# Nanobody mutations against a DUF503 domain-containing protein

Target, a bacterial DUF503 domain-containing protein: MHVGTCEIRLRLHQIDSLKAKRGICKSLVAQLRNRFNVSVSEVEHLDSKEYLGLGIGSVSSSKAVIDQSFMRILEVLSDDRRFEVEDYAQTYL

Starting nanobody, numbered sequentially along the chain: QVQLQESGGGLVQPGGSLRLSCAASGLTSNRHVWSWYRQAPGKERELVATTNIRTDSTQYADSVKGRFTISRDNAKNTVSLQMNSLKPEDTAVYYCNLFAYVSGKFKFYWGQGTQVTVSS

Here is the predicted structure of the unmutated complex.
Amino acid sequence: MHVGTCEIRLRLHQIDSLKAKRGICKSLVAQLRNRFNVSVSEVEHLDSKEYLGLGIGSVSSSKAVIDQSFMRILEVLSDDRRFEVEDYAQTYL
Amino acid sequence: QVQLQESGGGLVQPGGSLRLSCAASGLTSNRHVWSWYRQAPGKERELVATTNIRTDSTQYADSVKGRFTISRDNAKNTVSLQMNSLKPEDTAVYYCNLFAYVSGKFKFYWGQGTQVTVSS
Repeated sequence: MHVGTCEIRLRLHQIDSLKAKRGICKSLVAQLRNRFNVSVSEVEHLDSKEYLGLGIGSVSSSKAVIDQSFMRILEVLSDDRRFEVEDYAQTYL
Repeated sequence: QVQLQESGGGLVQPGGSLRLSCAASGLTSNRHVWSWYRQAPGKERELVATTNIRTDSTQYADSVKGRFTISRDNAKNTVSLQMNSLKPEDTAVYYCNLFAYVSGKFKFYWGQGTQVTVSS
């Protein structure tokens, strides 16, 4: 059994309020949970209008499946015009 | 079209050193993240090291910290992995991986791999 995590820092484009950010975050979390069999939530930068820090967890019998899920998530996030993927870090437990 | 080519693999004795390189062709942006992965025979592929050109962040797998150093030459669009104090456990095919902005979006690209064998 393999467990992987991916932490992703998103730079938000011109967000006017934390309320607007929370709307983006809620929508994004729901989208990722629906498309990918992962656990996902905001874990860093909770009080920032400039950044959104996502934490993603995945479990599989194969590291390759976990890797592919994280790569696909990063590609999906990169296509969203509301933010930019600034950095990410993967860890396997 | 982005293409990655690794080089620098080979046979080395325990305690020795190798330097791997990976060159990207077709790259039109400096918005990218380099990684090295490896896969030993009968084992799953694992992440070894990552460097983000924009933020200068780097990360290493615990098994290689203090022994391996990732570096890059942005002018030549290359990444390198300096591997010191090599152990038999480091024997694997090493893959270059790039997350890069191409044709309006970010995608992951893989090299073909280079063999590193650590044996007495």

Every structure and binding outcome here was computed, not measured.

Mutant 1. S57→R + F99→Y. In CDR2, S57 hydrogen-bonded to target D87; in CDR3, F99 lay against target L74 and Y88. Swapping in this pair left a stronger predicted binder, which became the template. R57 formed a salt bridge with D87 and a hydrogen bond to the Y88 backbone. Y99 kept the ring contacts, added target V85 and hydrogen-bonded to the L74 backbone. Either gain may have helped.

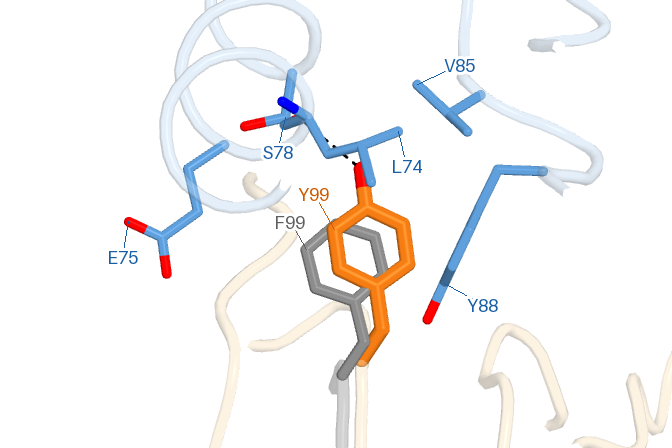
F99→Y, with the old side chain gray, the new one orange and target L74, V85 and Y88 blue. Throughout, dashed lines are the polar contacts of just the one model drawn; the discussion ignores those that don't recur across predictions.

Mutant 2. Y99→M + K107→W. Y99 contacted target L74, V85 and Y88, while K107 in CDR3 grazed target E75. Carrying these mutations, the nanobody was probably a far weaker binder than the template. No reliable complex emerged. Methionine lacks tyrosine's ring and hydroxyl, and tryptophan removed a positive charge beside an acidic residue.

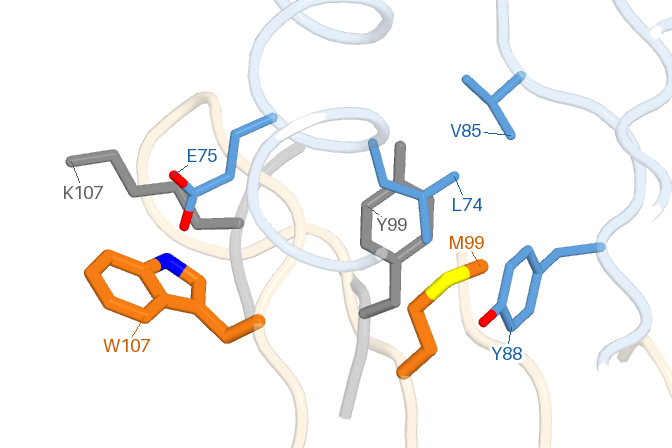
Y99→M + K107→W with target L74, E75, V85 and Y88.

Mutant 3. N52→R + F108→P. N52 in CDR2 hydrogen-bonded to target E86 and D87. F108 in CDR3 covered target M71, L74, E75 and Y88, its backbone bonding to E75. Predicted binding was much worse than the template's, with no dependable pose. Proline has neither an aromatic ring nor a backbone NH, and arginine may have been too large for position 52.

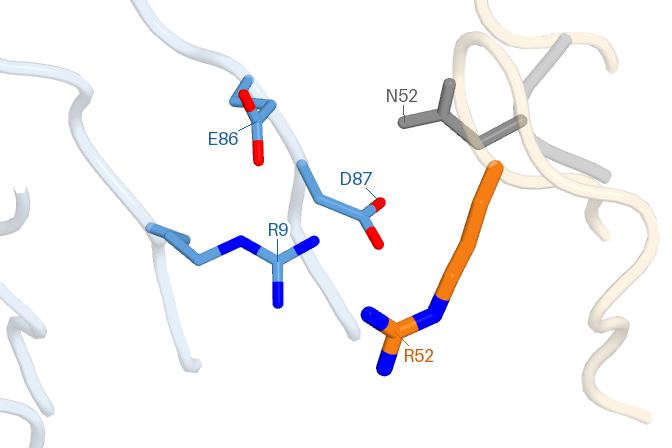
N52→R, laid onto the template's pose, with target R9, E86 and D87.

Mutant 4. N30→D + R54→F. N30 in CDR1 had no stable contact. R54 in CDR2 paired with target E84 and rested on E86, though close to the like-charged R11. With these mutations, the modelled complex was much weaker. D30 gained no partner, F54 only brushed E86, and Y99 and F108 slipped off target V85 and Y88, respectively. Losing the salt bridge was a plausible cause.

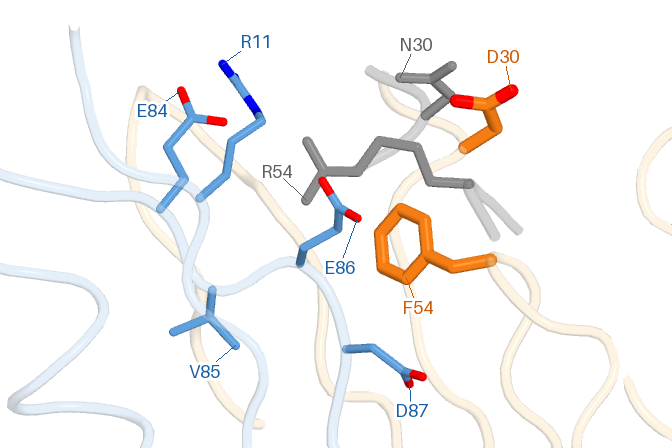
N30→D + R54→F with target R11, E84, E86 and D87.

Mutant 5. R31→Y + R57→S + Q59→K. R31 in CDR1 skimmed target E84, R57 paired with target D87, and Q59 in CDR2 hydrogen-bonded to the target's Q90 backbone. This mutant's predicted affinity sank far below the template's. Y31 and S57 made no lasting contact. K59 bonded to target T91 and framework E46 paired with target K63, but these apparently could not offset losing two arginines near acidic residues.

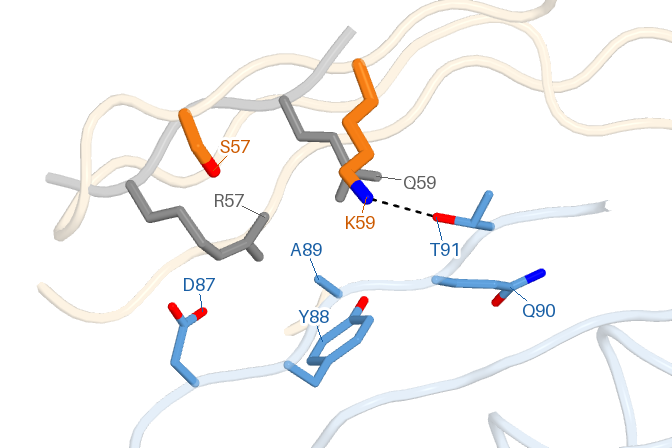
R57→S + Q59→K with target D87, Y88, Q90 and T91.

Mutant 6. K105→G + K107→R. In CDR3, K105 formed a salt bridge with target D79, and K107 just reached target E75. Applied together, the mutations yielded a tighter predicted binder, the new template. G105 kept only slight contact, while R107 lay along E75 and took over the bridge to D79. One arginine serving both acidic helix residues may explain the gain.

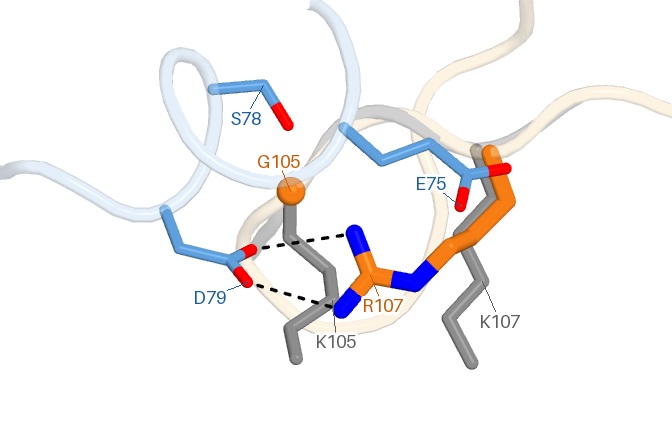
K105→G + K107→R with target E75, S78 and D79.

Mutant 7. V33→P + Y99→Q + R107→G. V33 in CDR1 and Y99 both touched target Y88, Y99 also held target L74 and V85, and R107 bridged to target D79. Swapping in all three left a far weaker predicted binder that could not be placed reliably. An aromatic ring and a salt bridge disappeared together, and proline may have distorted CDR1.

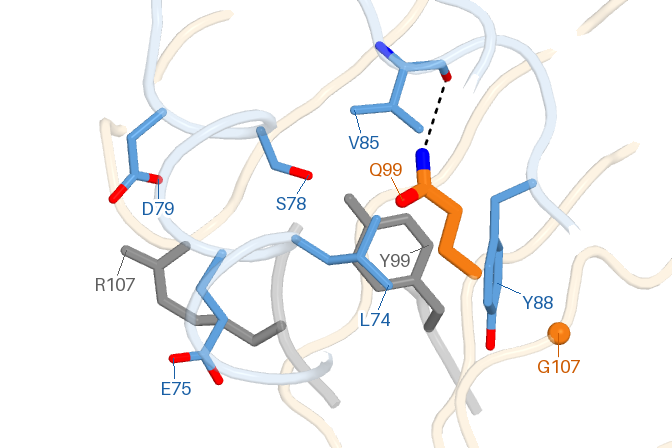
Y99→Q + R107→G with target L74, E75, D79 and Y88.

Mutant 8. R54→Q + F108→I. R54 bonded to target E84 and the V85 backbone, and F108 spanned target M71, L74, E75 and Y88. Carrying this pair, the nanobody probably bound much more weakly than the template. It docked differently, with Q54 unengaged and I108 against target E75 and S78. Hydrophobicity at position 108 did not preserve the pose, at least without R54's charge.

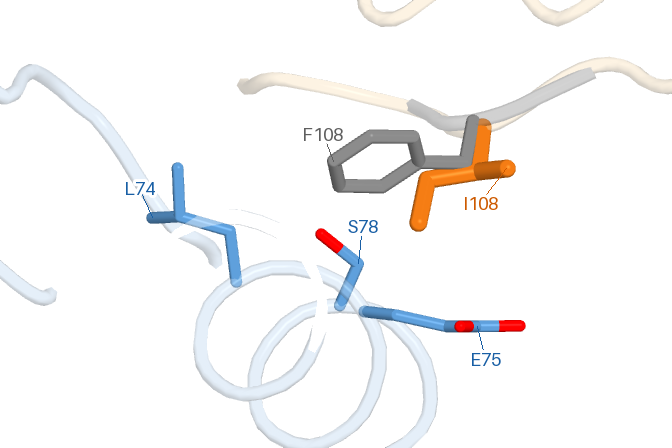
F108→I, with the template laid onto the new pose, beside target L74, E75 and S78.

Mutant 9. N30→S + V33→A + N52→G. N30 had no regular partner, V33 leaned on target Y88, and N52 hydrogen-bonded to target D87 and the E86 backbone. Predicted binding was better than the template's, and this mutant replaced it. S30 stayed free, A33 still met Y88, and G52 gave up the hydrogen bonds. Elsewhere, R31 bonded to the target's V85 backbone, while R57 and Q59 lost their bonds to the target backbone. Smaller side chains may have let the loops settle differently, though the contacts offered no clear explanation.

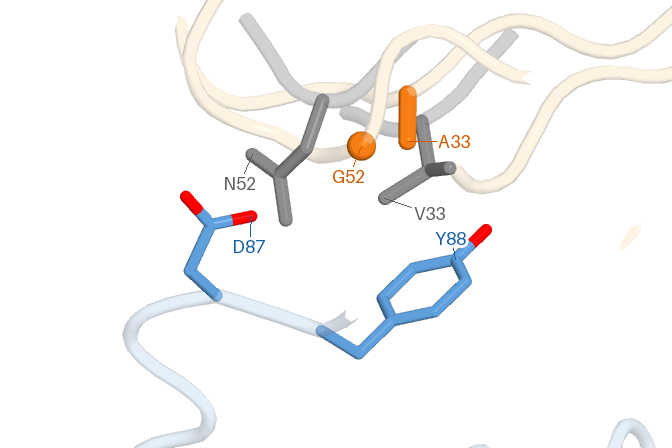
V33→A + N52→G, with the preceding template laid onto the new pose, beside target D87 and Y88.

Mutant 10. I53→H + R57→L. I53 in CDR2 touched target D87 and Y88, bonding to D87 through its backbone. R57 now rested on D87, near target R9. When these mutations were introduced, the modelled complex was far weaker. Both new residues still touched D87, but H53 lost Y88, and R31 lost its bond to target V85. Poorer coverage of Y88 and the missing positive charge may both have mattered.

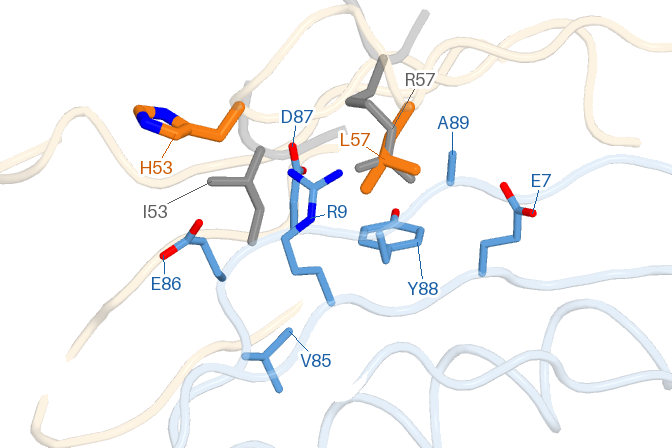
I53→H + R57→L with target R9, D87 and Y88.

Mutant 11. R107→K + F108→V. R107 engaged target E75 and D79, and F108 covered target M71, L74 and E75. The mutant's affinity probably fell well below the template's, and no convincing pose was found. Lysine kept the charge and had been tolerated here earlier, alongside K105, so suspicion fell mainly on valine being too small to replace the ring.

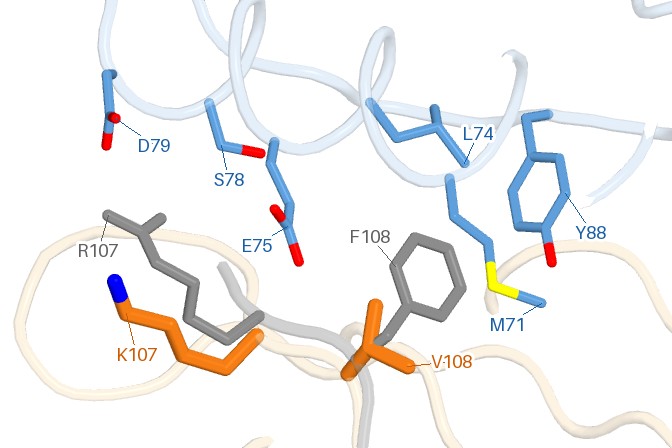
R107→K + F108→V with target M71, L74, E75 and D79.

Mutant 12. S35→D + R54→E + R57→S. S35 in CDR1 brushed target Y88, R54 now paired with target E86, and both arginines lay against target D87. These mutations yielded a much looser predicted binder with no trustworthy pose. Removing two positive charges and adding two negative ones probably set the nanobody against the target's acidic strand.

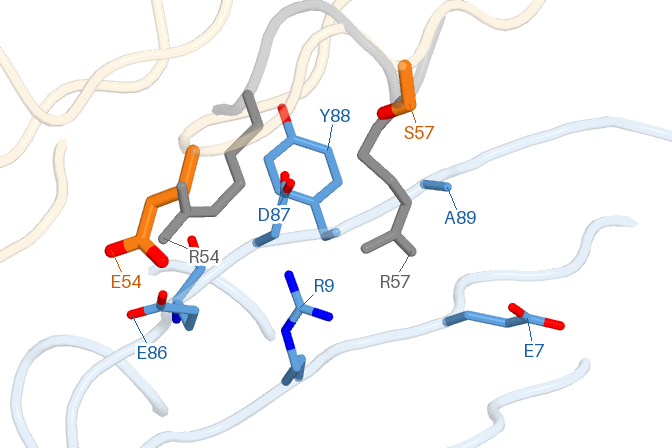
R54→E + R57→S, laid onto the template's pose, with target R9, E86 and D87.

Mutant 13. Y99→V + G104→M. Y99 contacted target L74 and Y88, and G104 in CDR3 lightly touched target S78 and D79. Swapping in the pair left a far weaker predicted binder whose placement was uncertain. Valine could probably neither span L74 and Y88 nor replace the hydroxyl's hydrogen bond, and methionine may have crowded the loop.

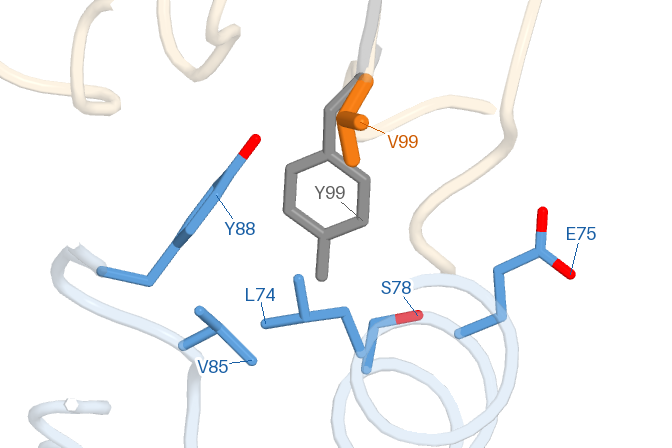
Y99→V, laid onto the template's pose, with target L74, V85 and Y88.

Mutant 14. R54→H + R57→K + Y99→D. The arginines lay against target D87, with R54 bridging to E86, while Y99 held target L74 and Y88. Carrying all three, the nanobody was probably a much weaker binder than the template. No credible complex formed in the model. Aspartate put a charge against hydrophobic residues, and mostly neutral histidine was unlikely to keep the salt bridge.

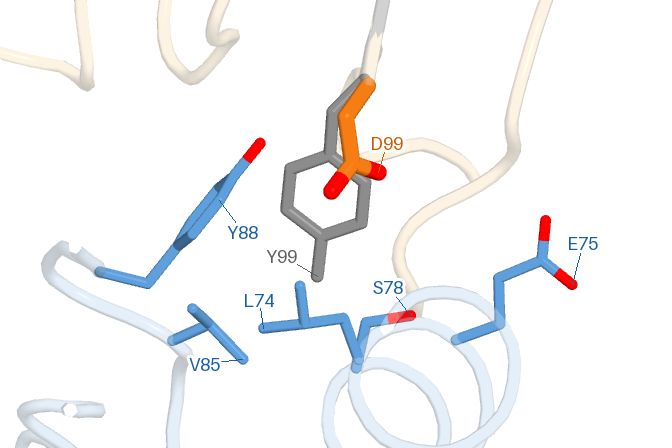
Y99→D, laid onto the template's pose, with target L74, V85 and Y88.

Mutant 15. R31→Q + R57→D. R31 now formed a salt bridge with target E84 and bonded to the V85 backbone; R57 rested on target D87. Predicted binding was worse than the template's. Q31 lost both interactions, D57 sat against the like-charged D87, and R54 lost its bridge to target E86. Weaker attraction to the acidic strand was the likely reason.

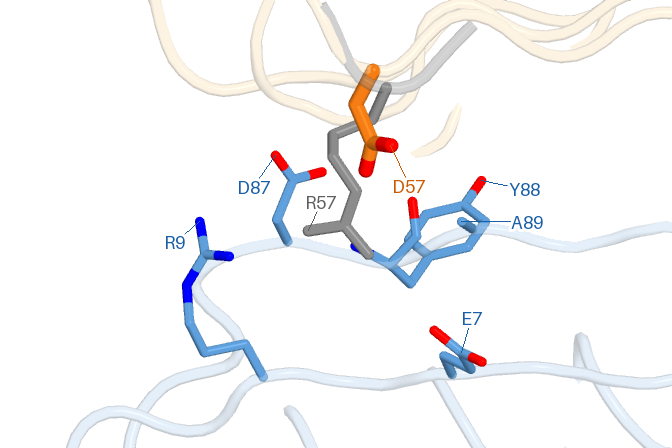
R57→D with target R9, D87 and Y88.

Mutant 16. R31→P + F106→V + R107→W. R31 paired with target E84, F106 in CDR3 lay on target S78 with a backbone hydrogen bond, and R107 paired with target D79. With these introduced, the predicted complex was far weaker and had no well-defined pose. Neither proline nor tryptophan could sustain a salt bridge, and valine offered S78 less surface.

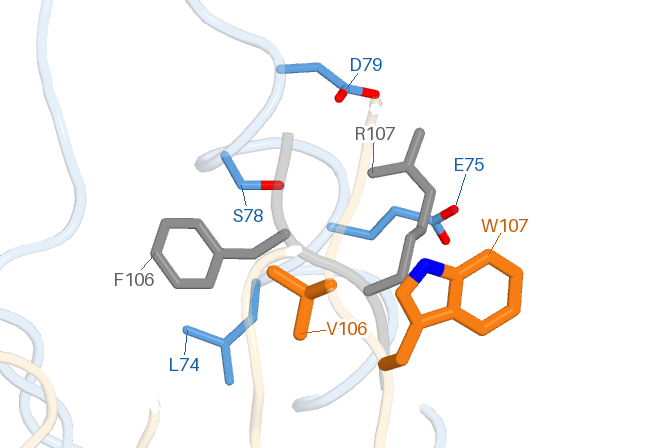
F106→V + R107→W with target E75, S78 and D79.

Mutant 17. S35→K + G52→A. S35 grazed target Y88, and G52 grazed target D87 and Y88. The mutant's predicted affinity dropped far below the template's. A52 stayed marginal, while K35 paired with target D67, touched Y88 and bonded to Q90. However, framework E46 lost its bridge to target K63, and L47 its backbone bond to target Y92. The long lysine may have won its contacts by displacing the framework.

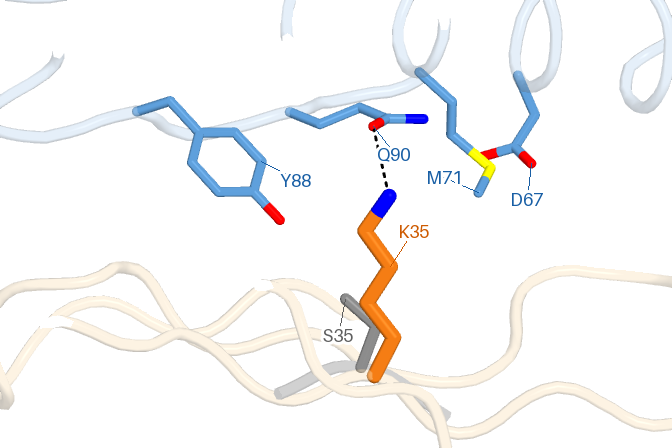
S35→K with target D67, M71, Y88 and Q90.

Mutant 18. S35→A + R57→D. S35 made slight contact with target Y88, and R57 lay on target D87. The pair yielded a looser predicted binder than the template. Neither new residue held a contact, and Q59 came off target Q90. As in mutant 15, repulsion between D57 and D87 may have contributed.

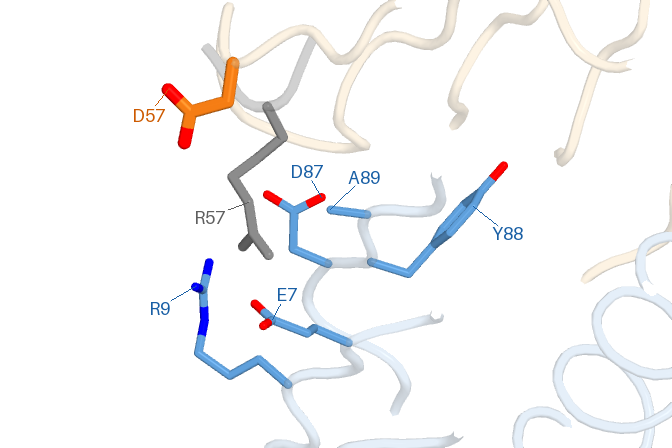
R57→D with target R9, D87 and A89.

The best design was mutant 9, predicted to bind far better than the start, with a confidently modelled interface. It carried N30→S + V33→A + N52→G + S57→R + F99→Y + K105→G + K107→R.

Final sequence: QVQLQESGGGLVQPGGSLRLSCAASGLTSSRHAWSWYRQAPGKERELVATTGIRTDRTQYADSVKGRFTISRDNAKNTVSLQMNSLKPEDTAVYYCNLYAYVSGGFRFYWGQGTQVTVSS

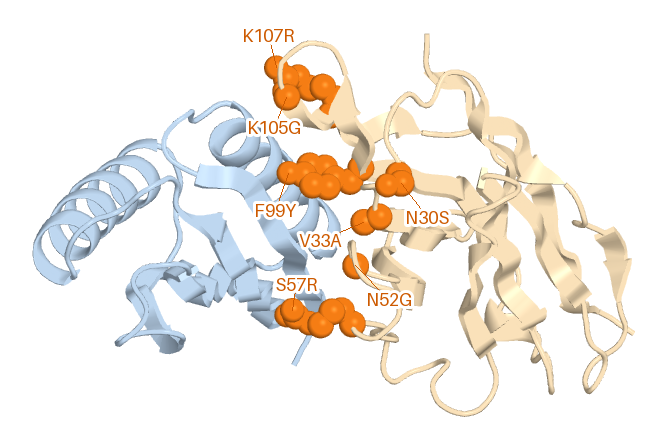
The whole final complex, with the target pale blue, the nanobody pale orange and side chains differing from the start as orange spheres.

Because mutations always came in groups, the preferences at single positions remained inferences. The predictions favored aromatic rings at nanobody positions 99 and 108, covering target M71, L74 and Y88, with tyrosine at 99 also bonding to the L74 backbone. Around them they favored arginines facing acidic target residues: R31 at E84, R54 at E86, R57 at D87 and R107 at D79. Small residues suited nanobody positions 33, 35 and 52, while I53 lay against target Y88 and F106 against target S78. Framework Y37, E44, E46, L47 and W110 completed the interface but were never varied.

The predictions argued against non-aromatic residues at 99 or 108, neutral or acidic replacements for the arginines, and long side chains at 35 or 52, even when these made new contacts.